Q: The target is a bacterial RidA family protein with this sequence: MLKKEFLNPHPMGFTNTVVCSNNGTKTIFVSGQVGYADGRVGESFEEQAQMAYANLVRELESAGASVNDVVKLNTYVVDLDRDKSKANRQAKDRYFSQNDQPASTMIGVSALVMKELLIEVEATAMMND

The starting minibinder is: MLTPTEQDVIKQARIVAEKLEELQKAGEDYDRAEILYYFAVLQLQRAINIMKRDNAARRRAGL

Here is the predicted structure of the unmutated complex.
């Protein structure tokens, strides 16, 4: 039987992590993580990239998963260029340095939900129960 | 002594309180303050879930 768990639902109309369980398999959808932590937005793209991936790792942990369970990444970068692509890769590789890299999409966007935000990373993970 | 995950919950709860005060005082900056408050609430919720998992694991290990 398909089971859905909505972790940390928010009254503004979304859920940060949704876990779908079926036949001994979990699929985990993590809302986009941004360069915010501990009350502040990172001051540079590099810092925000580090924060976004750290937030993603902790969100997966809250659902009982790890980066090894991630099968798809979607990365959204304000005014994407080569330097930002390299900085994103450095931040990602701190956590995703294993043999099995996820499927990945990275695109440039004009803006995120707040003017100061420069990067957003969403993930889909799959694991056994 | 508090565990690291318990310490993080307290830290995030204090940040939520700070962002709520900023939101209540925000005039023209209300939309930005609301987003920051919302981010803080989400990180508190995440810290609580991690702490609960950590406490359950410690109980199973007899700690």
């Amino acid at each position: 039987m398909l089971k859905k768990e909505f972790l940390n639902p928010h009254p503004m109309g979304f859920t940060n992590t949704v876990v779908c369980s079926n036949n001994g398999t979990k699929t985990i959808f993590v809302s986009g993580q941004v360069g915010y932590a501990d009350g502040r937005v990172g001051e540079s793209f590099e810092e925000q990239a580090q924060m976004a991936y750290a937030n993603l790792v902790r969100e997966l942990e809250s659902a009982g998963a790890s980066v090894n369970d991630v099968v798809k990444l979607n990365t959204y970068v304000v005014d994407l260029d080569r330097d930002k692509s390299k900085a994103n890769r450095q931040a990602k590789d701190r956590y995703f340095s294993q043999n099995d890299q996820p499927a990945s999409t990275m695109i440039g966007v004009s803006a995120l939900v707040m003017k100061e935000l420069l990067i957003e990373v969403e993930a889909t993970a799959m694991m056994n129960d | 002594m508090l565990t690291p995950t318990e310490q993080d919950v307290i830290k995030q709860a204090r940040i939520v309180a700070e962002k709520l005060e900023e939101l209540q005082k925000a005039g023209e900056d209300y939309d930005r303050a609301e987003i920051l408050y919302y981010f803080a609430v989400l990180q508190l919720q995440r810290a609580i879930n991690i702490m609960k998992r950590d406490n359950a694991a410690r109980r199973r290990a007899g700690l």

A: Every structure and binding effect here is a computed prediction, not a measurement.

Q: What happens when the binder has arginine in place of Ala40 and glutamate in place of Arg46?

A: This mutant is predicted to bind much more weakly, and it cannot be placed reliably on the target. In the parent, Arg46 hydrogen-bonds to target Asn55 and forms a salt bridge with Glu59. Glutamate would plausibly repel that acid, though arginine at binder position 40 may also contribute.

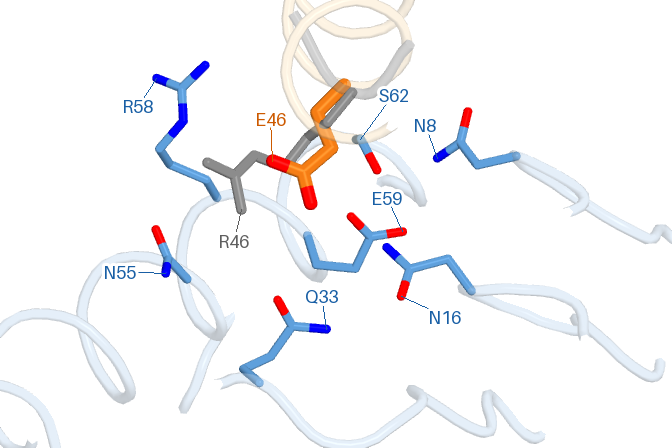
Glutamate in place of Arg46 near target Asn55, Arg58 and Glu59, with the old side chain gray, the new one orange and target residues blue. Dashes in these pictures mark polar contacts in a single prediction; the text goes by what most predictions agree on, which may be fewer bonds.

Q: How about methionine in place of Gln45 and lysine in place of Arg53?

A: The ranking is about the same, so the parent stays. Methionine rests against target Asn8 as glutamine does. Lysine keeps the contact with target Ser62 and trades Gly64 for Ala63, suggesting that both binder positions allow some variation.

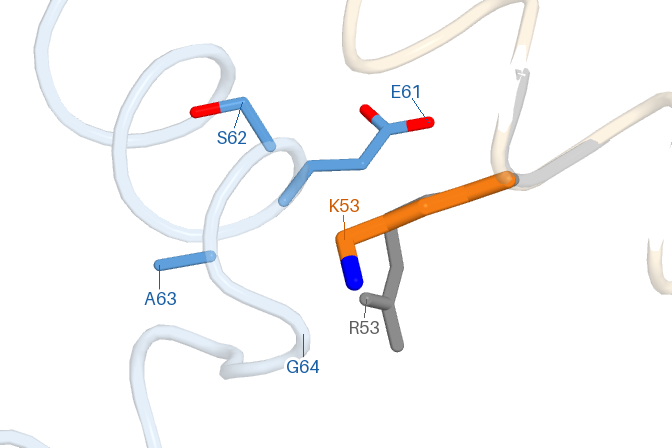
Lysine in place of Arg53, beside target Ser62, Ala63 and Gly64.

Q: And serine in place of Asn49, with asparagine in place of Ile50?

A: The modelled interaction gets much weaker. Serine preserves the hydrogen bond to target Asn8, but Asn50 loses most of isoleucine's packing against target Arg58, Glu61 and Ser62. Losing that hydrophobic cover on the target helix is the likelier cause, although the mutations are not separated.

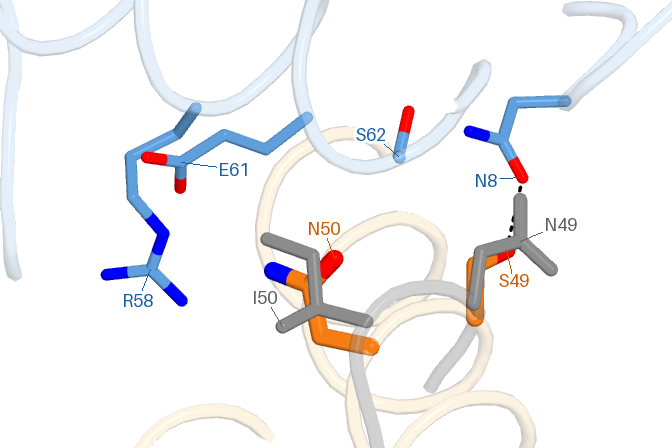
Serine in place of Asn49 and asparagine in place of Ile50, with target Asn8, Arg58, Glu61 and Ser62.

Q: What does aspartate in place of Gln43 do?

A: It is computed to be unfavorable. Glutamine hydrogen-bonds to target Asn55 and the backbone of Tyr36 and Asp38, whereas aspartate retains only the packing against Tyr36. The cost may come from putting an unpartnered negative charge in the interface near target Asp38.

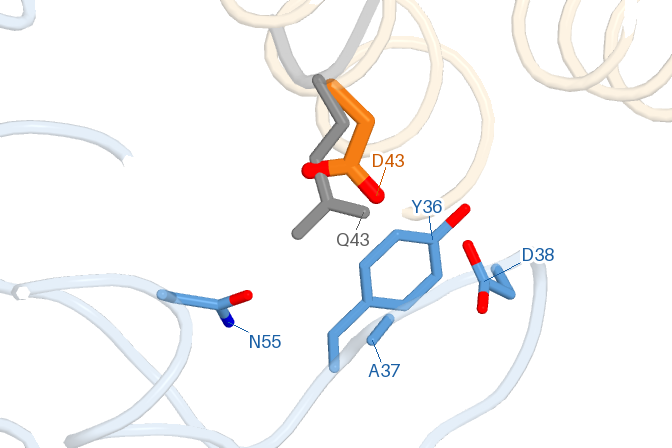
Aspartate in place of Gln43, near target Tyr36, Asp38 and Asn55.

Q: What about aspartate in place of Arg46?

A: The mutant ranks far lower, with no dependable bound arrangement. Here an acid at binder position 46 does the damage alone. Repulsion from target Glu59, the arginine's salt-bridge partner, is a reasonable inference.

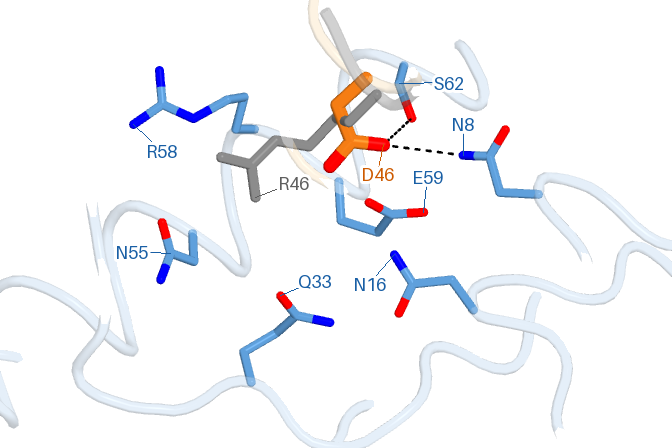
Aspartate in place of Arg46, with target Asn55, Arg58 and Glu59.

Q: Suppose the binder has methionine in place of Lys19 and threonine in place of Asn49?

A: Predicted binding is essentially unchanged, and neither mutation is kept. Methionine gives up lysine's hydrogen bond to the backbone of target Gly39. Threonine leans on target Ser62 instead of bonding to Asn8. Neither bond seems indispensable.

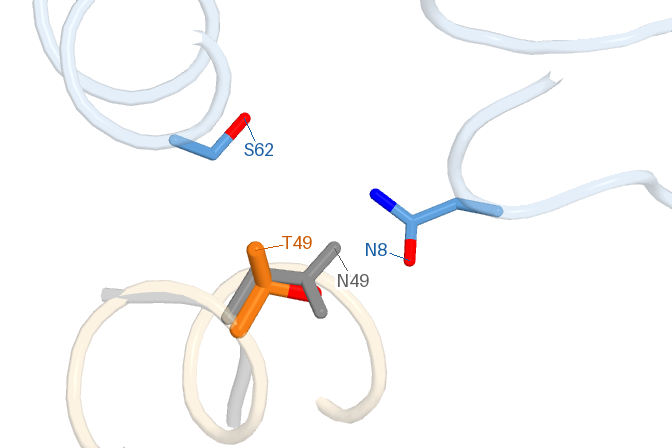
Threonine in place of Asn49, shown with target Asn8 and Ser62.

Q: How does glutamate in place of Arg46 fare with valine in place of Arg53?

A: It is far inferior by the score. No trustworthy complex emerges, so it is unclear whether valine could replace the contacts of binder Arg53 with target Ser62 and Gly64. The result again fits an acid at position 46 repelling target Glu59.

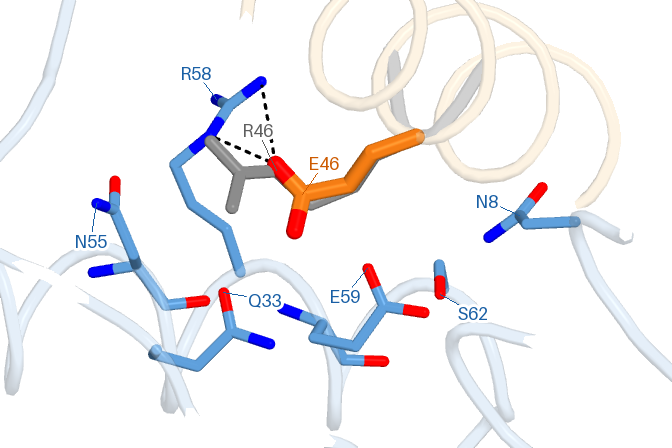
Glutamate in place of Arg46, near target Asn55, Arg58 and Glu59.

Q: And threonine in place of both Arg46 and Asn49?

A: This mutant is predicted to bind more tightly and becomes the parent. Thr46 gives up the bonds to target Asn55 and the salt bridge, but hydrogen-bonds to Glu59 without placing a positive charge beside target Arg58. Thr49 both bonds to target Asn8 and touches Ser62, while binder Gln45 gains a bond to the backbone of target Pro9. Relief of repulsion may help, but the gain belongs to the pair.

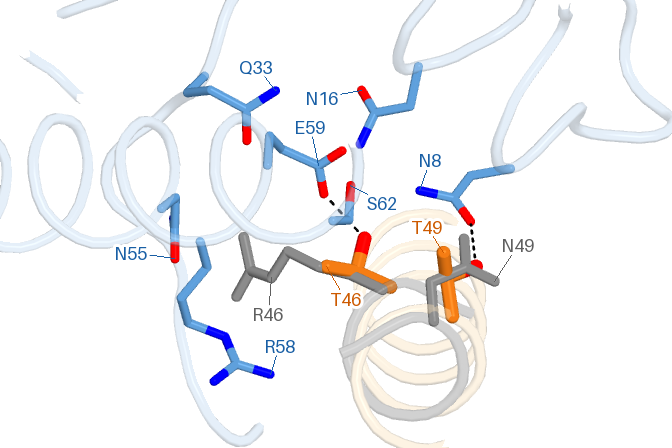
Threonine in place of Arg46 and Asn49, with target Asn8, Arg58, Glu59 and Ser62.

Q: What comes of arginine in place of Gln12 and methionine in place of Tyr38?

A: The mutant ranks about level with the parent, which stays. Arg12 loses glutamine's hydrogen bond to target Asp38 and approaches the positive target Arg58. Methionine keeps tyrosine's contacts with target His10 and Met12 and adds Phe14. These effects may cancel, or each may be small.

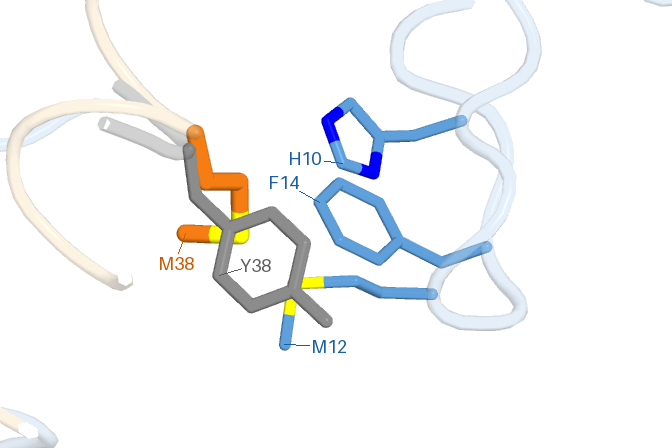
Methionine in place of Tyr38, beside target His10, Met12 and Phe14.

Q: What about tyrosine in place of both Lys19 and Ile50?

A: The pair is computed to be strongly unfavorable. Tyr19 keeps the bond to target Gly39 and reaches Tyr36. Tyr50 bonds to target Glu61 but leaves Ser62, and binder Lys11 stops packing against target Asp38. A ring may fit position 50 poorly, but the contacts do not readily explain so large a drop.

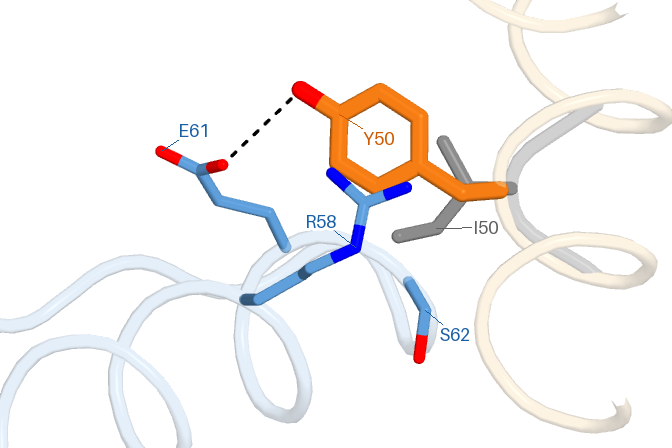
Tyrosine in place of Ile50, with target Arg58, Glu61 and Ser62.

Q: And arginine in place of Gln12, with glycine in place of Leu42?

A: The modelled interaction gets stronger, and both mutations carry forward. Leucine lies against target His10, Phe14 and Asn16, whereas glycine only grazes that loop. Binder Ile35 and Phe39 now reach target Met12, so removing bulk may let the surfaces settle differently. Arg12 again loses the bond to target Asp38. Its earlier neutral showing points toward glycine as the useful mutation, without isolating it.

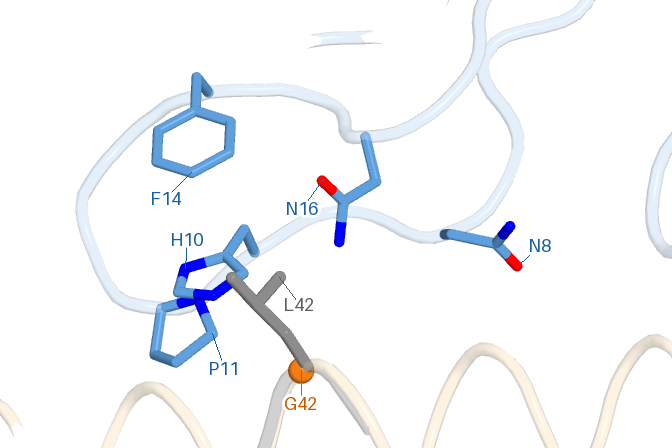
Glycine in place of Leu42, near target His10, Pro11, Phe14 and Asn16.

Q: What is the effect of arginine in place of Gln43?

A: The mutant ranks lower. Arginine keeps a hydrogen bond to target Asn55 and adds one to Gln33 and a salt bridge with Glu59, but loses the bond to the Tyr36 backbone. Binder Leu36 also loses its backbone bond to target Tyr36. As with aspartate, a charge may be costly to accommodate here.

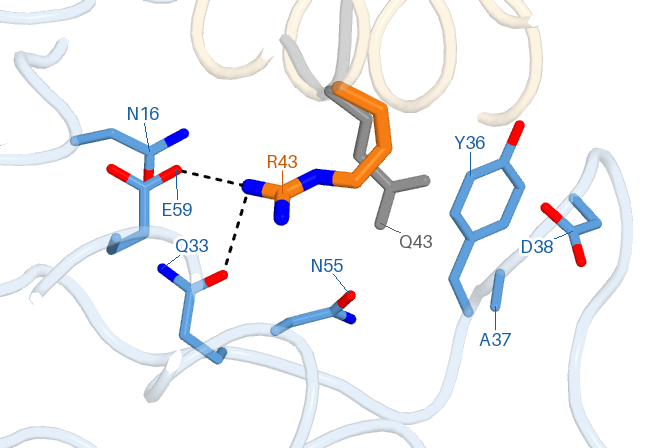
Arginine in place of Gln43, among target Gln33, Tyr36, Asn55 and Glu59.

Q: How about serine in place of Asp8 and valine in place of Gln43?

A: The score hardly moves, and the parent is retained. Serine loses the salt bridge with target Arg58. Valine sits against target Tyr36 without glutamine's hydrogen bonds, while the backbone of binder Ala40 gains one to that tyrosine. Staying uncharged at position 43 appears to matter more than keeping glutamine's bonds.

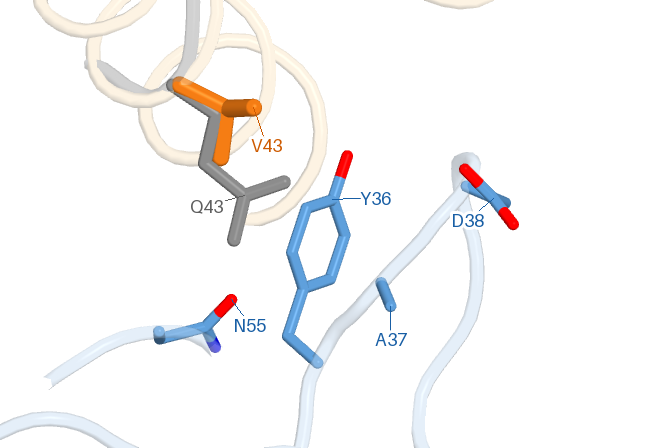
Valine in place of Gln43, near target Tyr36, Asp38 and Asn55.

Q: What follows from tryptophan in place of Arg12 and isoleucine in place of Ala40?

A: This mutant is predicted to bind more weakly. Tryptophan lies across target Asp38 and Arg58, and isoleucine presses on target Tyr36, which alanine only brushes. Meanwhile, binder Asp8 loses its salt bridge, and binder Gln43 loses its packing against target Tyr36 and its bond to Asn55. The larger side chains may be displacing their neighbors.

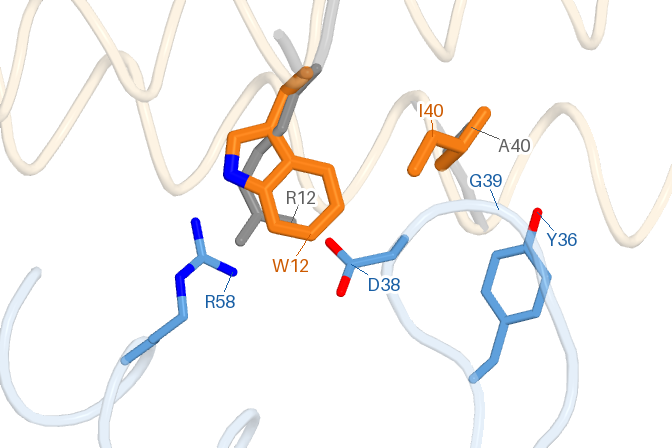
Tryptophan in place of Arg12 and isoleucine in place of Ala40, with target Tyr36, Asp38 and Arg58.

Q: And proline in place of Glu28?

A: It is superior by the score, making this mutant the parent. Neither residue makes a lasting contact with the target, so contacts do not explain the gain. Position 28 lies in the loop between the binder's helices, where proline's restricted backbone might steady the turn.

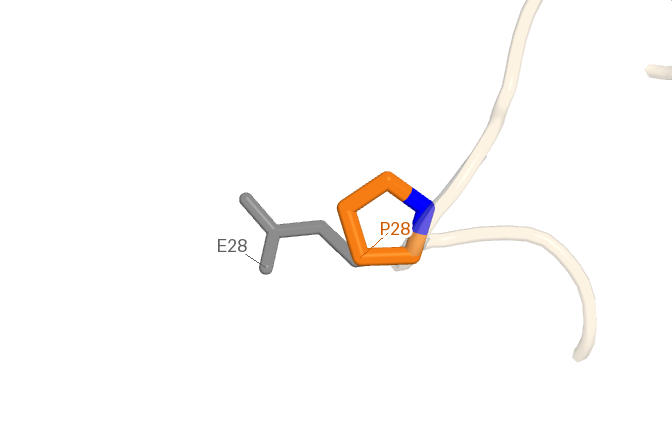
Proline in place of Glu28 in the binder's loop, with no target residue near enough to show.

Q: What does leucine in place of Val41 do?

A: The modelled interaction stays much the same, so valine remains. Both side chains touch target Pro11, and the extra carbon finds no new partner.

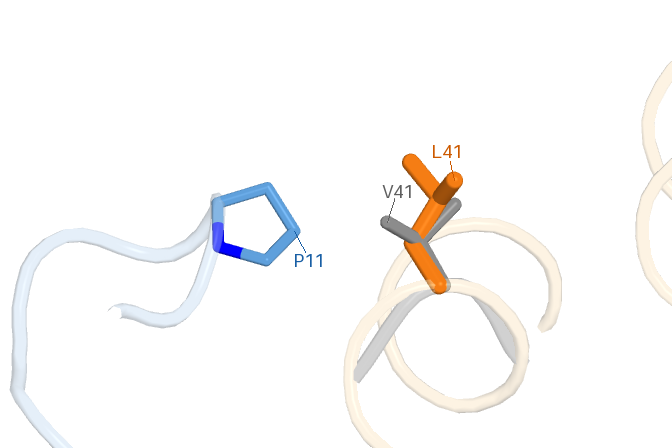
Leucine in place of Val41, beside target Pro11.

Q: What about tryptophan in place of both Ala40 and Val41?

A: That mutant ranks far lower. Trp40 spreads along the target loop from Tyr36 to Arg40, and Trp41 still meets target Pro11. Other contacts shift: binder Arg32 stops packing against target Glu116, binder Leu36 loses its bond to target Tyr36, and binder Phe39 trades target Met12 for Val113. The added bulk probably disturbs the overall fit, though neither ring can be blamed alone.

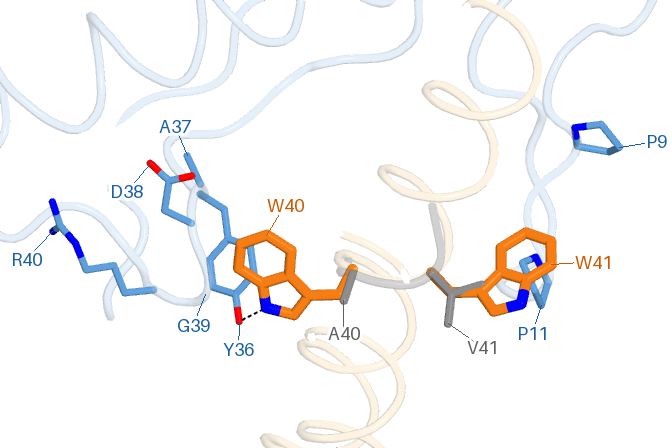
Tryptophan in place of Ala40 and Val41, with target Pro11 and the stretch from Tyr36 to Arg40.

Q: And arginine in place of Thr46, with lysine in place of Arg53?

A: The combination is computed to be unfavorable. Arg46 regains its bonds to target Asn55 and its salt bridge with Glu59, but again sits near the like charge of target Arg58. Lysine keeps the contact with target Ser62 and is part of an earlier neutral mutant, which suggests that position 46 prefers threonine.

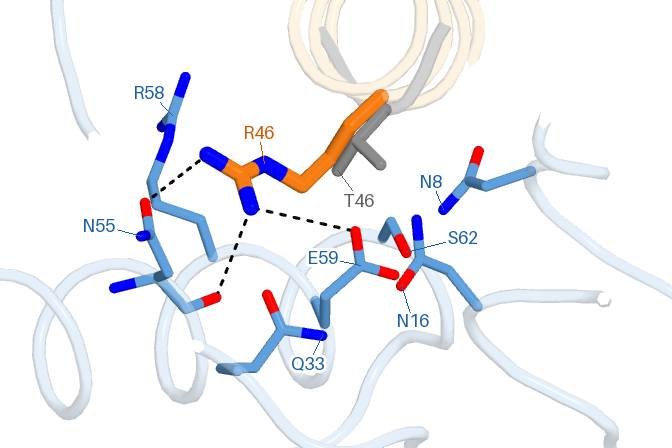
Arginine in place of Thr46, near target Asn55, Arg58 and Glu59.

Q: Which design ranks highest overall?

A: The current parent, which ranks far higher than the start and has a confidently predicted interface. It carries arginine in place of Gln12, proline in place of Glu28, glycine in place of Leu42, and threonine in place of both Arg46 and Asn49.

Its sequence is: MLTPTEQDVIKRARIVAEKLEELQKAGPDYDRAEILYYFAVGQLQTAITIMKRDNAARRRAGL

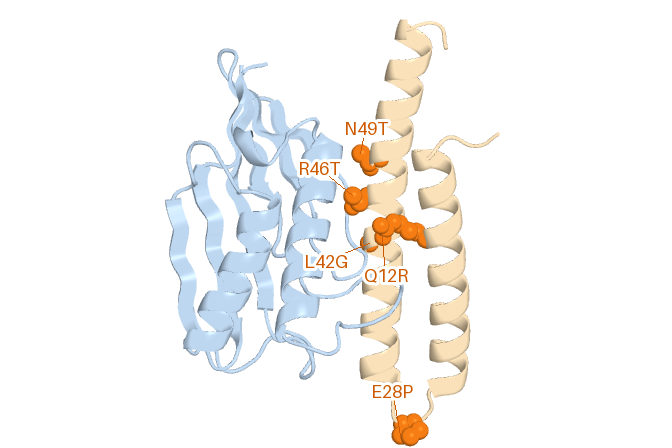
The final complex, with the target pale blue, the binder pale orange and side chains that differ from the start as orange spheres.

Q: So what does this target want from a binder?

A: The predictions favor an interface carried mainly by the binder's second helix. At one end, hydrophobic and aromatic Ile35, Leu36, Tyr38 and Phe39 cover target loops bearing Met12, Val34, Tyr36, Met114 and Leu117, while binder Arg32 pairs with target Glu116. Most of these binder positions are not varied, so their role is inferred from contacts.

Farther along, the predictions favor small, neutral, polar threonines at positions 46 and 49, bonding to target Glu59 and Asn8 respectively, and aliphatic Ile50 against the target helix. Position 43 suits an uncharged residue, glutamine or valine, against target Tyr36. Gly42 together with Arg12 is also favored, as is proline in the connecting loop. Binder positions 8, 19, 38, 41, 45 and 53 accept at least some substitutions.

The predictions argue against an acid at position 46 and either charge at 43. On the less certain evidence of paired mutations, they also disfavor bulk at 40 and asparagine or tyrosine at 50. Extra contacts alone are a poor guide, since several mutants that gain them are predicted to bind more weakly.